# Antibody Fv design against a bacterial nucleotidyltransferase domain-containing protein

Target sequence: MKTYLEKVKERRKVVCHMLRTDLKNEAQWLVQLLNAEGFEFKRVYLFGSVTNGKSLSAWSDIDLAIEGLEDAMFYKAYACLLKNSNFSVDLKPFEGLEGSSKEKIIREGWIIYEKE

Starting Fv, with each chain numbered sequentially: VH: QVQLVQSGGEVKKPGASVKVSCKASGYLFNYYGVSWVRQAPGQGLEWMGWILPVASKTNYEQKFQGRVTMTTDTSTGTAYMELRSLTSDDTAVYYCAREYDNPDSDDEVVLMDVWGQGTTVTVSS VL: DIQLTQSPDSLAVSLGERATINCKSSQSLYDEETGKNPLAWYQQKPGQPPKLLIYWASTRASGVPDRFSGSGSGTDFTLTISSLQAEDVAVYYCQQYYLDSETFGGGTKVDIK

In silico complex, binder last:
């Protein structure tokens, strides 16, 4: 017979797993959408709480860093994501990040798109 | 702001079924459980069961097994409770409530923190 | 099944005085793993849904005034309103969430004397 606490931990595990999966799938779909709209870029990282597991709630953003997108196209790509995402999304230009942020994203993030 | 808005009251004959809706807004519906609680006139609260939308998992109180079906529509953020084979003993106000568990919190407790306004179901011959 | 018995069924208290509501469980609710009791208290005013006041027997929910306090462990639990206000006229329910099903007490109506 499961205790109350065991039931809560099992529910948290299921919910966190499914939410993390849904956020990853949404992020991948959004990148495919950018390709379909004709944006050119080299690599996209998914990072933040989705990848680290430290804190994951219904209010978590999809945090994306995009590499190889021309500066002139950045806000058009971002607007496309905001228009189409079912979750909160934050897009950052990878080249514009400070060095420690880049190192953390490379170390802990997930590459969800890479050209060739 | 988190809200649960229920469908309007209903009058039913014995032997019929009723389906009550509970529309959620202000949060990601799929990831929080929904409990259903009823209250007969002049009586206390009676827990009927719950559903976790993301897993399509239900747990019904034994008294209602075989007579109740709880479902969700994640595209509209709506929970449903259907109670079949109604008798006059089923006359009550039916509430939905969100089961909130904050994964960022160390409390490790699931609470009915937000309630719908209630739906009155009257069963009379 | 765990049964919860509330007493008294109704209670009349003068404004500013202490109201005490008891809830007795047919089985101990003390959880040795957490060291806590999965017992909650709800307030319900006429025509309104229940509102959570207390959980873990003694932890006040957010936004609940300090005059509401919960105590007890095992089988005997108490909700105390230290200084009754007019807006506290309501029915109060205890609820256990220790096992696979959730159970409410029968309720205690609190009125002004």
């Amino acid at each position: 017979m499961k205790t109350y606490l065991e039931k809560v931990k099992e529910r948290r595990k299921v919910v966190c797993h499914m939410l993390r999966t849904d956020l990853k799938n949404e992020a991948q779909w959004l990148v495919q959408l950018l390709n379909a709209e004709g944006f050119e870029f080299k690599r996209v990282y998914l990072f933040g709480s989705v990848t680290n597991g430290k804190s994951l709630s219904a209010w978590s953003d999809i945090d994306l860093a995009i590499e190889g997108l021309e500066d002139a196209m950045f806000y058009k790509a971002y607007a496309c994501l905001l228009k189409n995402s079912n979750f909160s999304v934050d897009l950052k230009p990878f080249e514009g990040l400070e060095g420690s942020s880049k190192e953390k994203i490379i170390r802990e993030g997930w590459i969800i798109y890479e050209k060739e | 702001q988190v809200q649960l808005v229920q469908s309007g009251g209903e009058v039913k004959k014995p032997g019929a079924s009723v389906k009550v809706s509970c529309k959620a807004s202000g949060y990601l519906f799929n990831y929080y459980g929904v409990s259903w609680v009823r209250q007969a006139p002049g009586q206390g609260l009676e827990w009927m069961g719950w559903i976790l939308p993301v897993a399509s998992k239900t747990n019904y109180e034994q008294k209602f097994q075989g007579r109740v079906t709880m479902t969700t529509d994640t595209s509209t953020g709506t929970a449903y409770m259907e109670l079949r084979s109604l008798t006059s003993d089923d006359t009550a106000v039916y509430y939905c409530a969100r089961e909130y568990d904050n994964p960022d919190s160390d409390d490790e407790v699931v609470l009915m923190d937000v309630w719908g306004q209630g739906t009155t179901v009257t069963v009379s011959s | 099944d765990i049964q919860l018995t509330q007493s008294p069924d109704s209670l009349a208290v003068s404004l500013g005085e202490r109201a005490t509501i008891n809830c007795k469980s047919s089985q101990s609710l003390y959880d040795e793993e957490t060291g806590k009791n999965p017992l909650a208290w709800y307030q319900q005013k006429p025509g309104q849904p229940p509102k959570l006041l207390i959980y873990w027997a003694s932890t006040r929910a957010s936004g609940v005034p300090d005059r509401f306090s919960g105590s007890g462990s095992g089988t005997d639990f108490t909700l105390t309103i230290s200084s009754l206000q007019a807006e506290d006229v309501a029915v109060y329910y205890c609820q256990q969430y220790y096992l696979d099903s959730e159970t409410f007490g029968g309720g205690t109506k609190v009125d002004i004397k």

All structures and binding outcomes here are computed predictions, not measurements.

## Step 1

With heavy Y31→W + heavy Y32→P + light Y97→I, predicted binding comes out far weaker than for the starting sequence. Originally, heavy Y31 lies against target V15, L19 and F87 and hydrogen-bonds to target D22. Heavy Y32 meets target A58, and light Y97 meets target Y4. The variant cannot be placed reliably, so its contacts are unknown and no single change can be blamed. The starting design remains the parent sequence, on which the next changes are made.

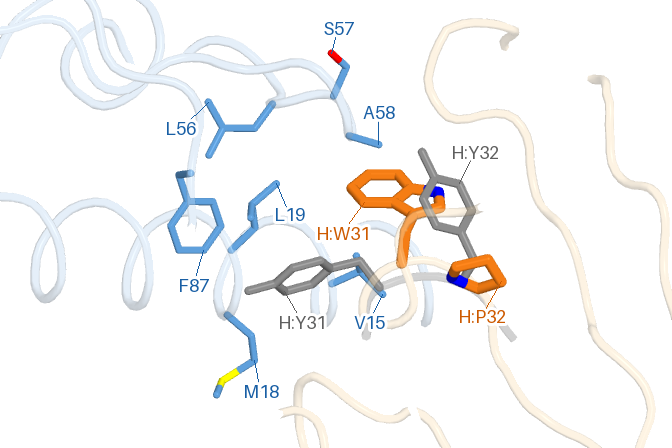
Heavy Y31→W + heavy Y32→P, with old side chains gray, new ones orange, and target residues including V15, L19, A58 and F87 blue. Dashes in these pictures mark polar contacts in a single prediction; the discussion ignores those that don't recur across predictions.

## Step 2

Heavy N30→Y + heavy D101→Y + heavy D104→N + light Y98→S versus the parent sequence: predicted to be weaker. Heavy Y101 still touches target R12 and adds a hydrogen bond to target R11, but the aspartate's salt bridge to R12 is gone. Heavy positions 30 and 104 lose only marginal contacts, while light S98 gains a backbone hydrogen bond with target L5. The lost charge pair is a plausible cause, though it is not tested alone. The changes are dropped.

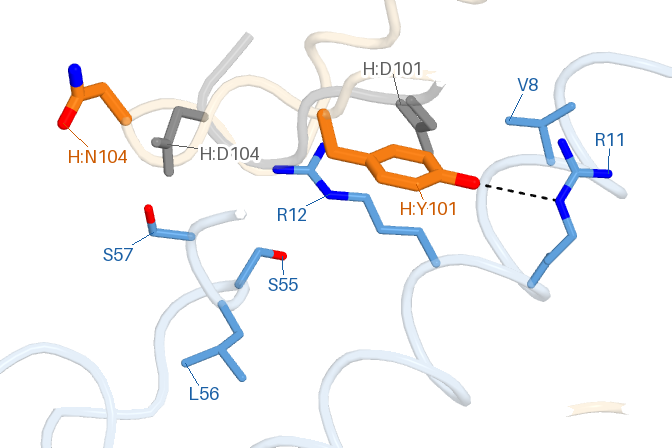
Heavy D101→Y + heavy D104→N with target R11, R12, S55 and S57.

## Step 3

Following heavy P103→L + light G35→D + light Y98→D, the complex shows improved predicted binding. Light Y98 only grazes target T3 and Y4, whereas D98 forms a salt bridge and a backbone hydrogen bond with target K7, which light L99 now also touches. Heavy position 103 shifts from target S57 to R12, and light D35 makes no stable contact. Both the charge pairing and the leucine's reach may help. This variant becomes the parent sequence.

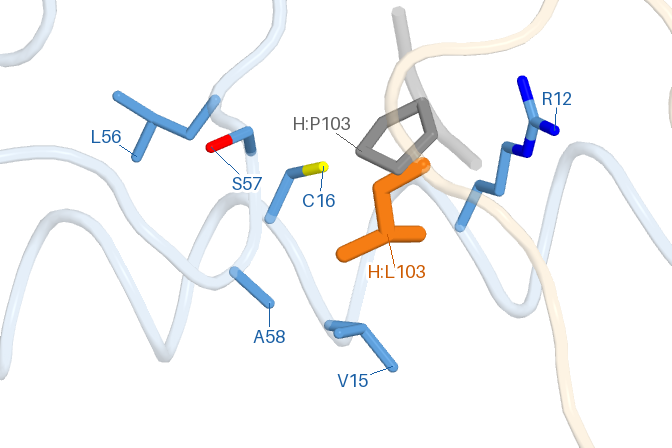
Heavy P103→L with target R12, V15, C16 and S57.

## Step 4

Predicted affinity for heavy L28→R is essentially unaltered. The leucine touches target A58. The arginine hydrogen-bonds to the backbone of target A58 and S60 and lies along A58, W59 and F87. The extra contacts bring no clear gain, perhaps because ordering and desolvating a long, charged side chain offsets them. The parent sequence stands.

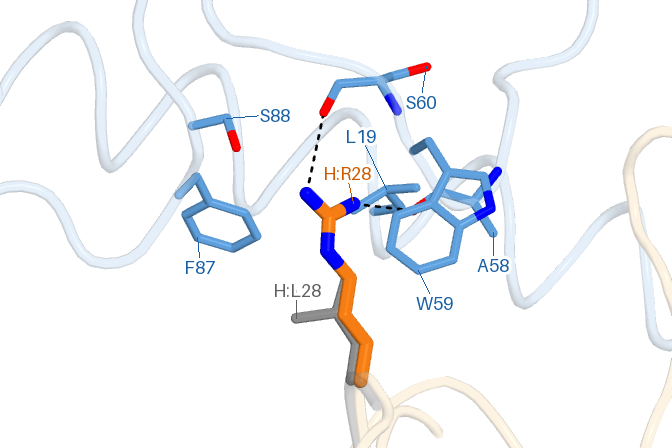
Heavy L28→R with target A58, W59, S60 and F87.

## Step 5

The combination heavy L28→R + heavy N102→E + heavy E108→I + light K36→Y enhances predicted affinity. Heavy E108 lies against target L5, K9 and R12, whereas I108 settles on target L5 and V8, a nonpolar surface suited to isoleucine. Heavy E102 preserves a backbone hydrogen bond to target R12, and light Y36 has no lasting contact. Nearby, heavy L103 trades its packing on target R12 for a backbone hydrogen bond and reaches target V15 and C16.

Heavy R28 again meets target A58, W59 and F87, but it is neutral alone, so the gain probably depends on the other changes. All four are carried forward.

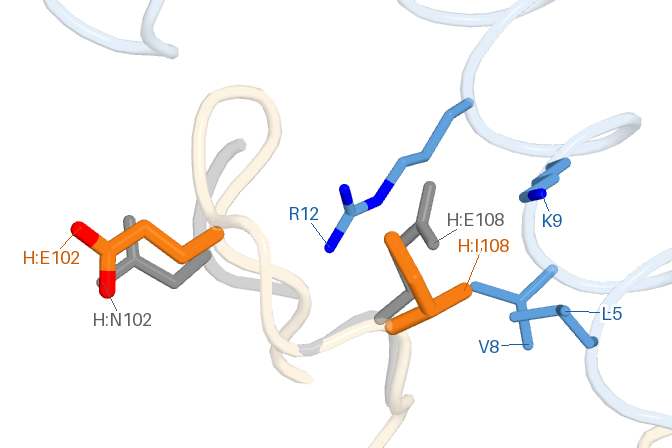
Heavy E108→I + heavy N102→E with target L5, V8, K9 and R12.

## Step 6

The modelled interaction of the heavy L52→V + light L99→S + light D100→A variant loses much of the parent's strength. The shorter heavy V52 keeps target R11 but no longer reaches V15. Light S99 exchanges nonpolar contact with target K7 and V8 for a backbone hydrogen bond with Y4, and light A100 cannot form the salt bridge to target K7. Contacts with target R12 also thin out, suggesting that trimming these side chains shifts the whole interface. The changes are dropped.

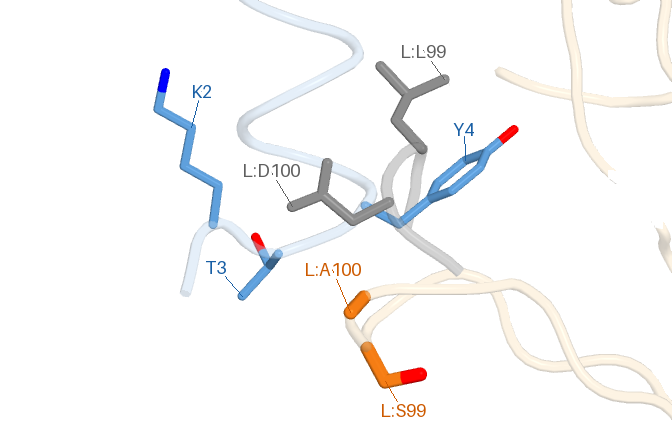
Light L99→S + light D100→A with target K2, T3 and Y4, the old binder superimposed on the new pose.

## Step 7

With heavy L52→W + heavy A55→G + heavy L103→H + light E33→L, computed binding comes out far weaker than for the parent sequence. In the parent, heavy L52 and L103 both touch target V15, heavy A55 skims target V14, and light E33 sits near the like-charged target E6. Bulkier or more polar rings may fit poorly around V15, but no dependable structure emerges to check this. The parent is retained.

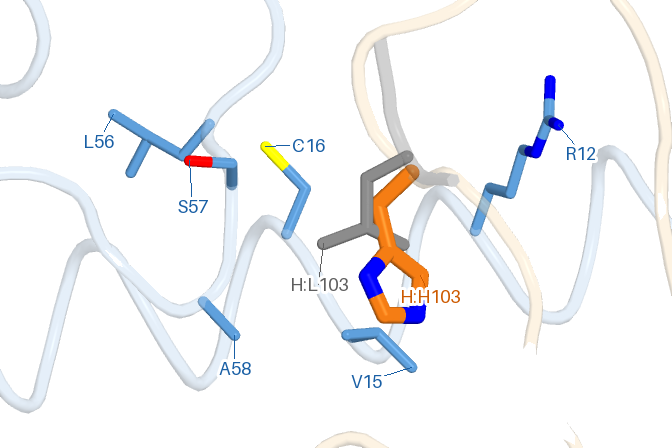
Heavy L103→H with target R12, V15 and C16.

## Step 8

Heavy R28→P versus the parent sequence: predicted to be stronger. Proline gives up the hydrogen bond to the target A58 backbone and the contact with F87, resting instead on A58 and W59. Heavy Y27 regains target W59, and heavy Y31 regains target F87. Because proline restricts the backbone, it may hold CDR-H1 in a shape that presents these tyrosines well. The change is carried forward.

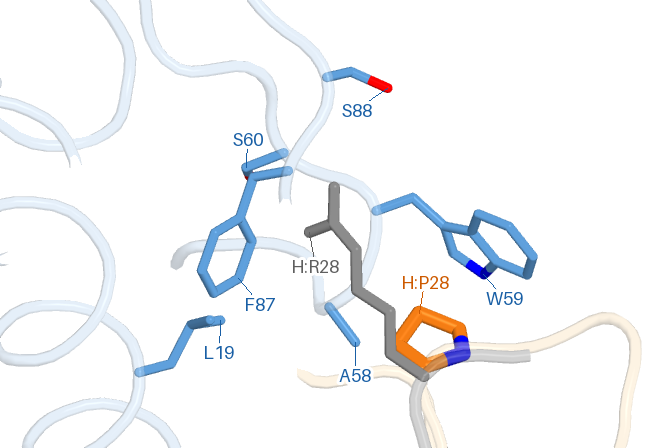
Heavy R28→P with target A58, W59 and F87.

## Step 9

Following heavy G26→K + heavy Y31→L + light Y97→A, the complex shows severely impaired predicted binding. Heavy L31 still touches target V15 and L19 and adds A58, but loses F87 and the hydrogen bond to D22. Light A97 still meets target Y4, with much less surface to offer, and heavy position 26 only brushes target W59 either way. Losing one or both tyrosines is the likeliest cause. None of the changes is kept.

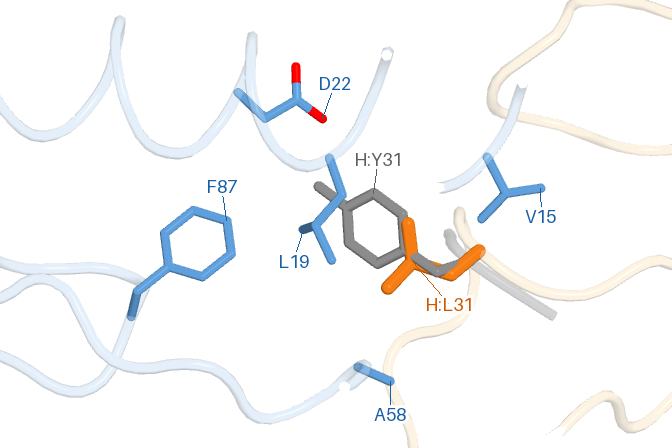
Heavy Y31→L with target V15, L19, D22 and F87.

## Step 10

Predicted affinity for heavy E102→D + heavy V109→A + light T34→L + light A61→E is compromised. Heavy D102 keeps the backbone hydrogen bond to target R12, light L34 stays on target L5, and light E61 makes no stable contact. The clearest difference is that heavy A109 scarcely reaches target Y4, where valine rests against it. That loss may explain the decline. The parent sequence stands.

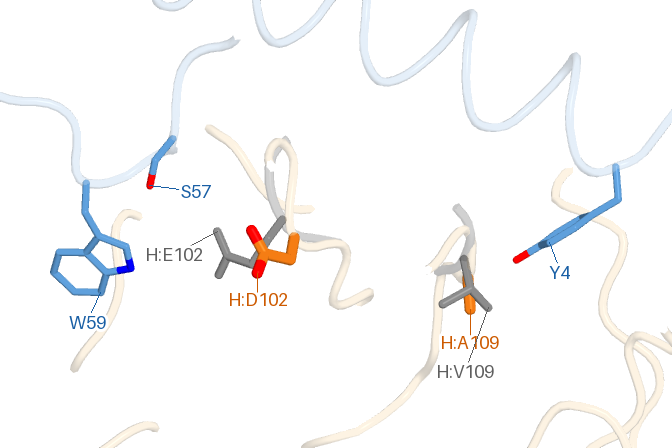
Heavy V109→A + heavy E102→D with target Y4, S57 and W59.

## Step 11

The combination heavy P28→S + heavy Y31→V + heavy L52→Y + heavy S105→Y sharply reduces predicted affinity. All the replaced residues engage the target: P28 at A58 and W59, Y31 around L19 and D22, L52 at R11 and V15, and S105 through a backbone hydrogen bond to R12. The variant's placement is too uncertain to show which change matters most, and it is discarded.

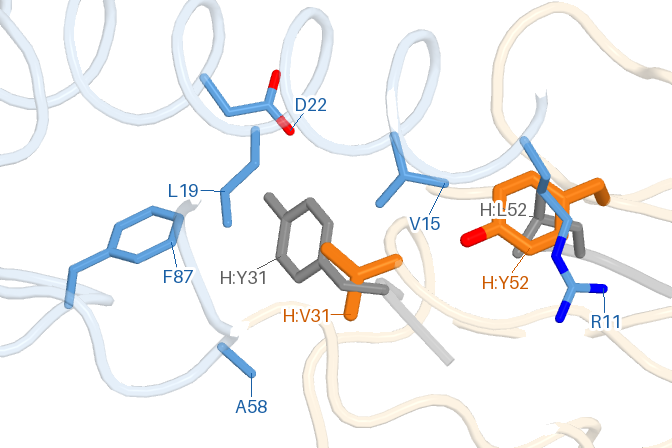
Heavy Y31→V + heavy L52→Y with target R11, V15, L19 and D22.

## Step 12

The modelled interaction of the heavy P28→T variant loses strength against the parent sequence. Threonine hydrogen-bonds to the target A58 backbone but lacks proline's close fit against A58 and W59. As with arginine, that bond appears to be worth less than the ring's shape and rigidity. Proline stays.

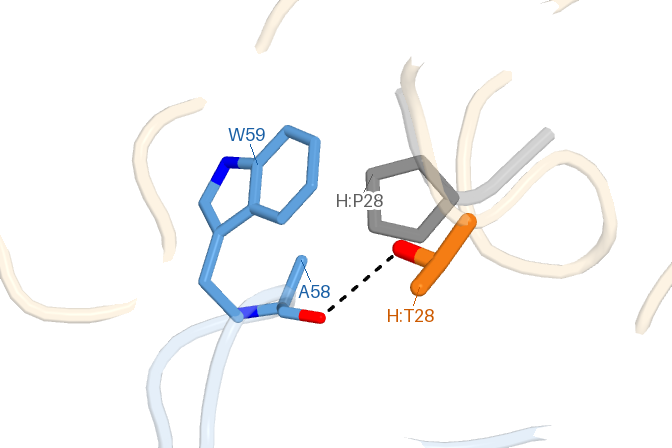
Heavy P28→T with target A58 and W59.

## Step 13

With heavy V54→Y + heavy I108→L + light Y97→I, predicted binding comes out far weaker than for the parent sequence. Heavy Y54 keeps target M18, but both it and heavy L52 lose target V15. Light I97 hardly reaches target Y4. Heavy L108 retains the isoleucine's contacts and adds target R12 and a backbone hydrogen bond to Y4, so the losses elsewhere seem the more likely cause. The changes are dropped.

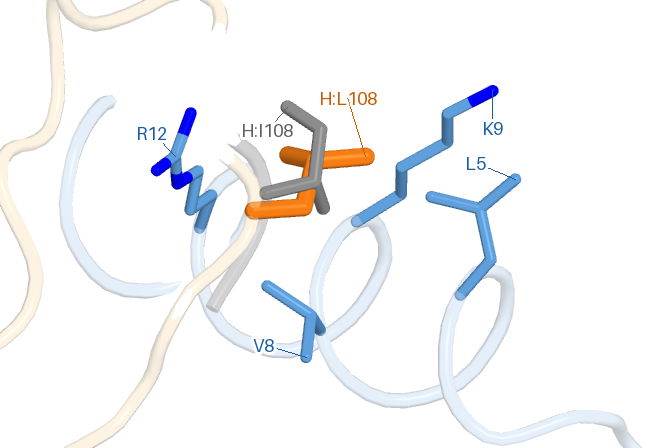
Heavy I108→L with target L5, V8, K9 and R12.

## Step 14

Heavy Y32→R versus the parent sequence: predicted to be weaker. The tyrosine rests on target A58 and hydrogen-bonds to W59, while the arginine merely brushes W59. A flexible, charged side chain apparently cannot replace the ring and hydroxyl against this target loop. Tyrosine stays.

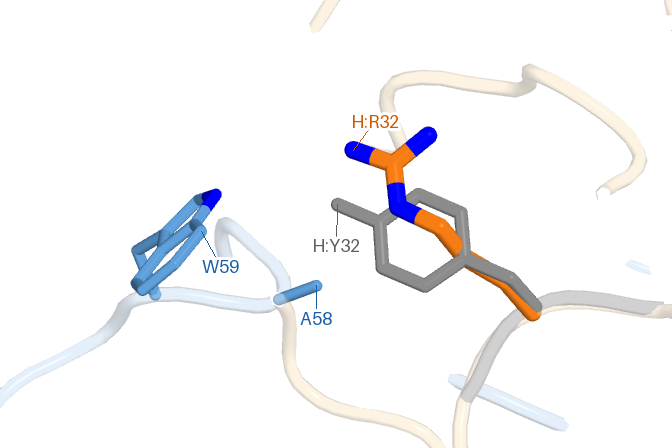
Heavy Y32→R with target A58 and W59.

## What the predictions favor

The best design comes from step 8 and is predicted to bind far better than the start. It carries heavy L28→P + heavy N102→E + heavy P103→L + heavy E108→I + light G35→D + light K36→Y + light Y98→D.

Final sequence: VH: QVQLVQSGGEVKKPGASVKVSCKASGYPFNYYGVSWVRQAPGQGLEWMGWILPVASKTNYEQKFQGRVTMTTDTSTGTAYMELRSLTSDDTAVYYCAREYDELDSDDIVVLMDVWGQGTTVTVSS VL: DIQLTQSPDSLAVSLGERATINCKSSQSLYDEETDYNPLAWYQQKPGQPPKLLIYWASTRASGVPDRFSGSGSGTDFTLTISSLQAEDVAVYYCQQYDLDSETFGGGTKVDIK

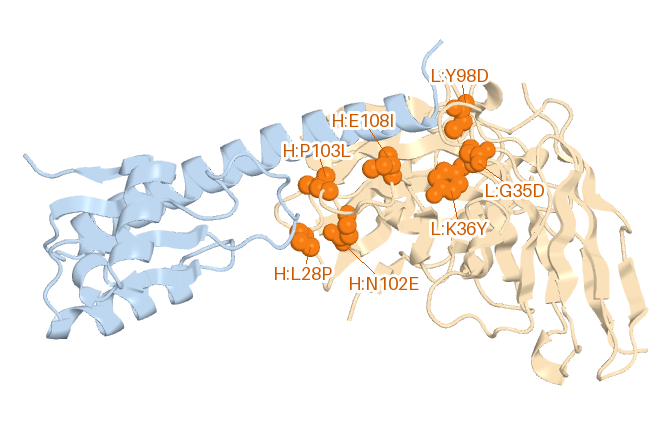
The final complex, with the target pale blue, the binder pale orange, and side chains that differ from the start as orange spheres.

Along the target's helical face, the predictions favor acidic partners for basic residues: light D98 and D100 for target K7, heavy E99 for target R11, and heavy D101 for target R12, which also hydrogen-bonds to the CDR-H3 backbone. Alongside these they favor aliphatic side chains, with heavy I108 over target L5 and V8, and heavy L52, V54 and L103 around target V15. Heavy V109 and light Y97 cover target Y4, while heavy Y31 offers a ring to target L19 and F87 and a hydroxyl to D22. These preferences are inferred from contacts and grouped changes.

Single changes give firmer evidence at target A58 and W59, where the predictions favor proline at heavy 28 and tyrosine at heavy 32. They disfavor trading that proline for a hydrogen bond, and they generally disfavor variants that remove salt bridges, replace the closely fitting tyrosines, shorten nonpolar contact residues, or put large rings at heavy 52 and 54.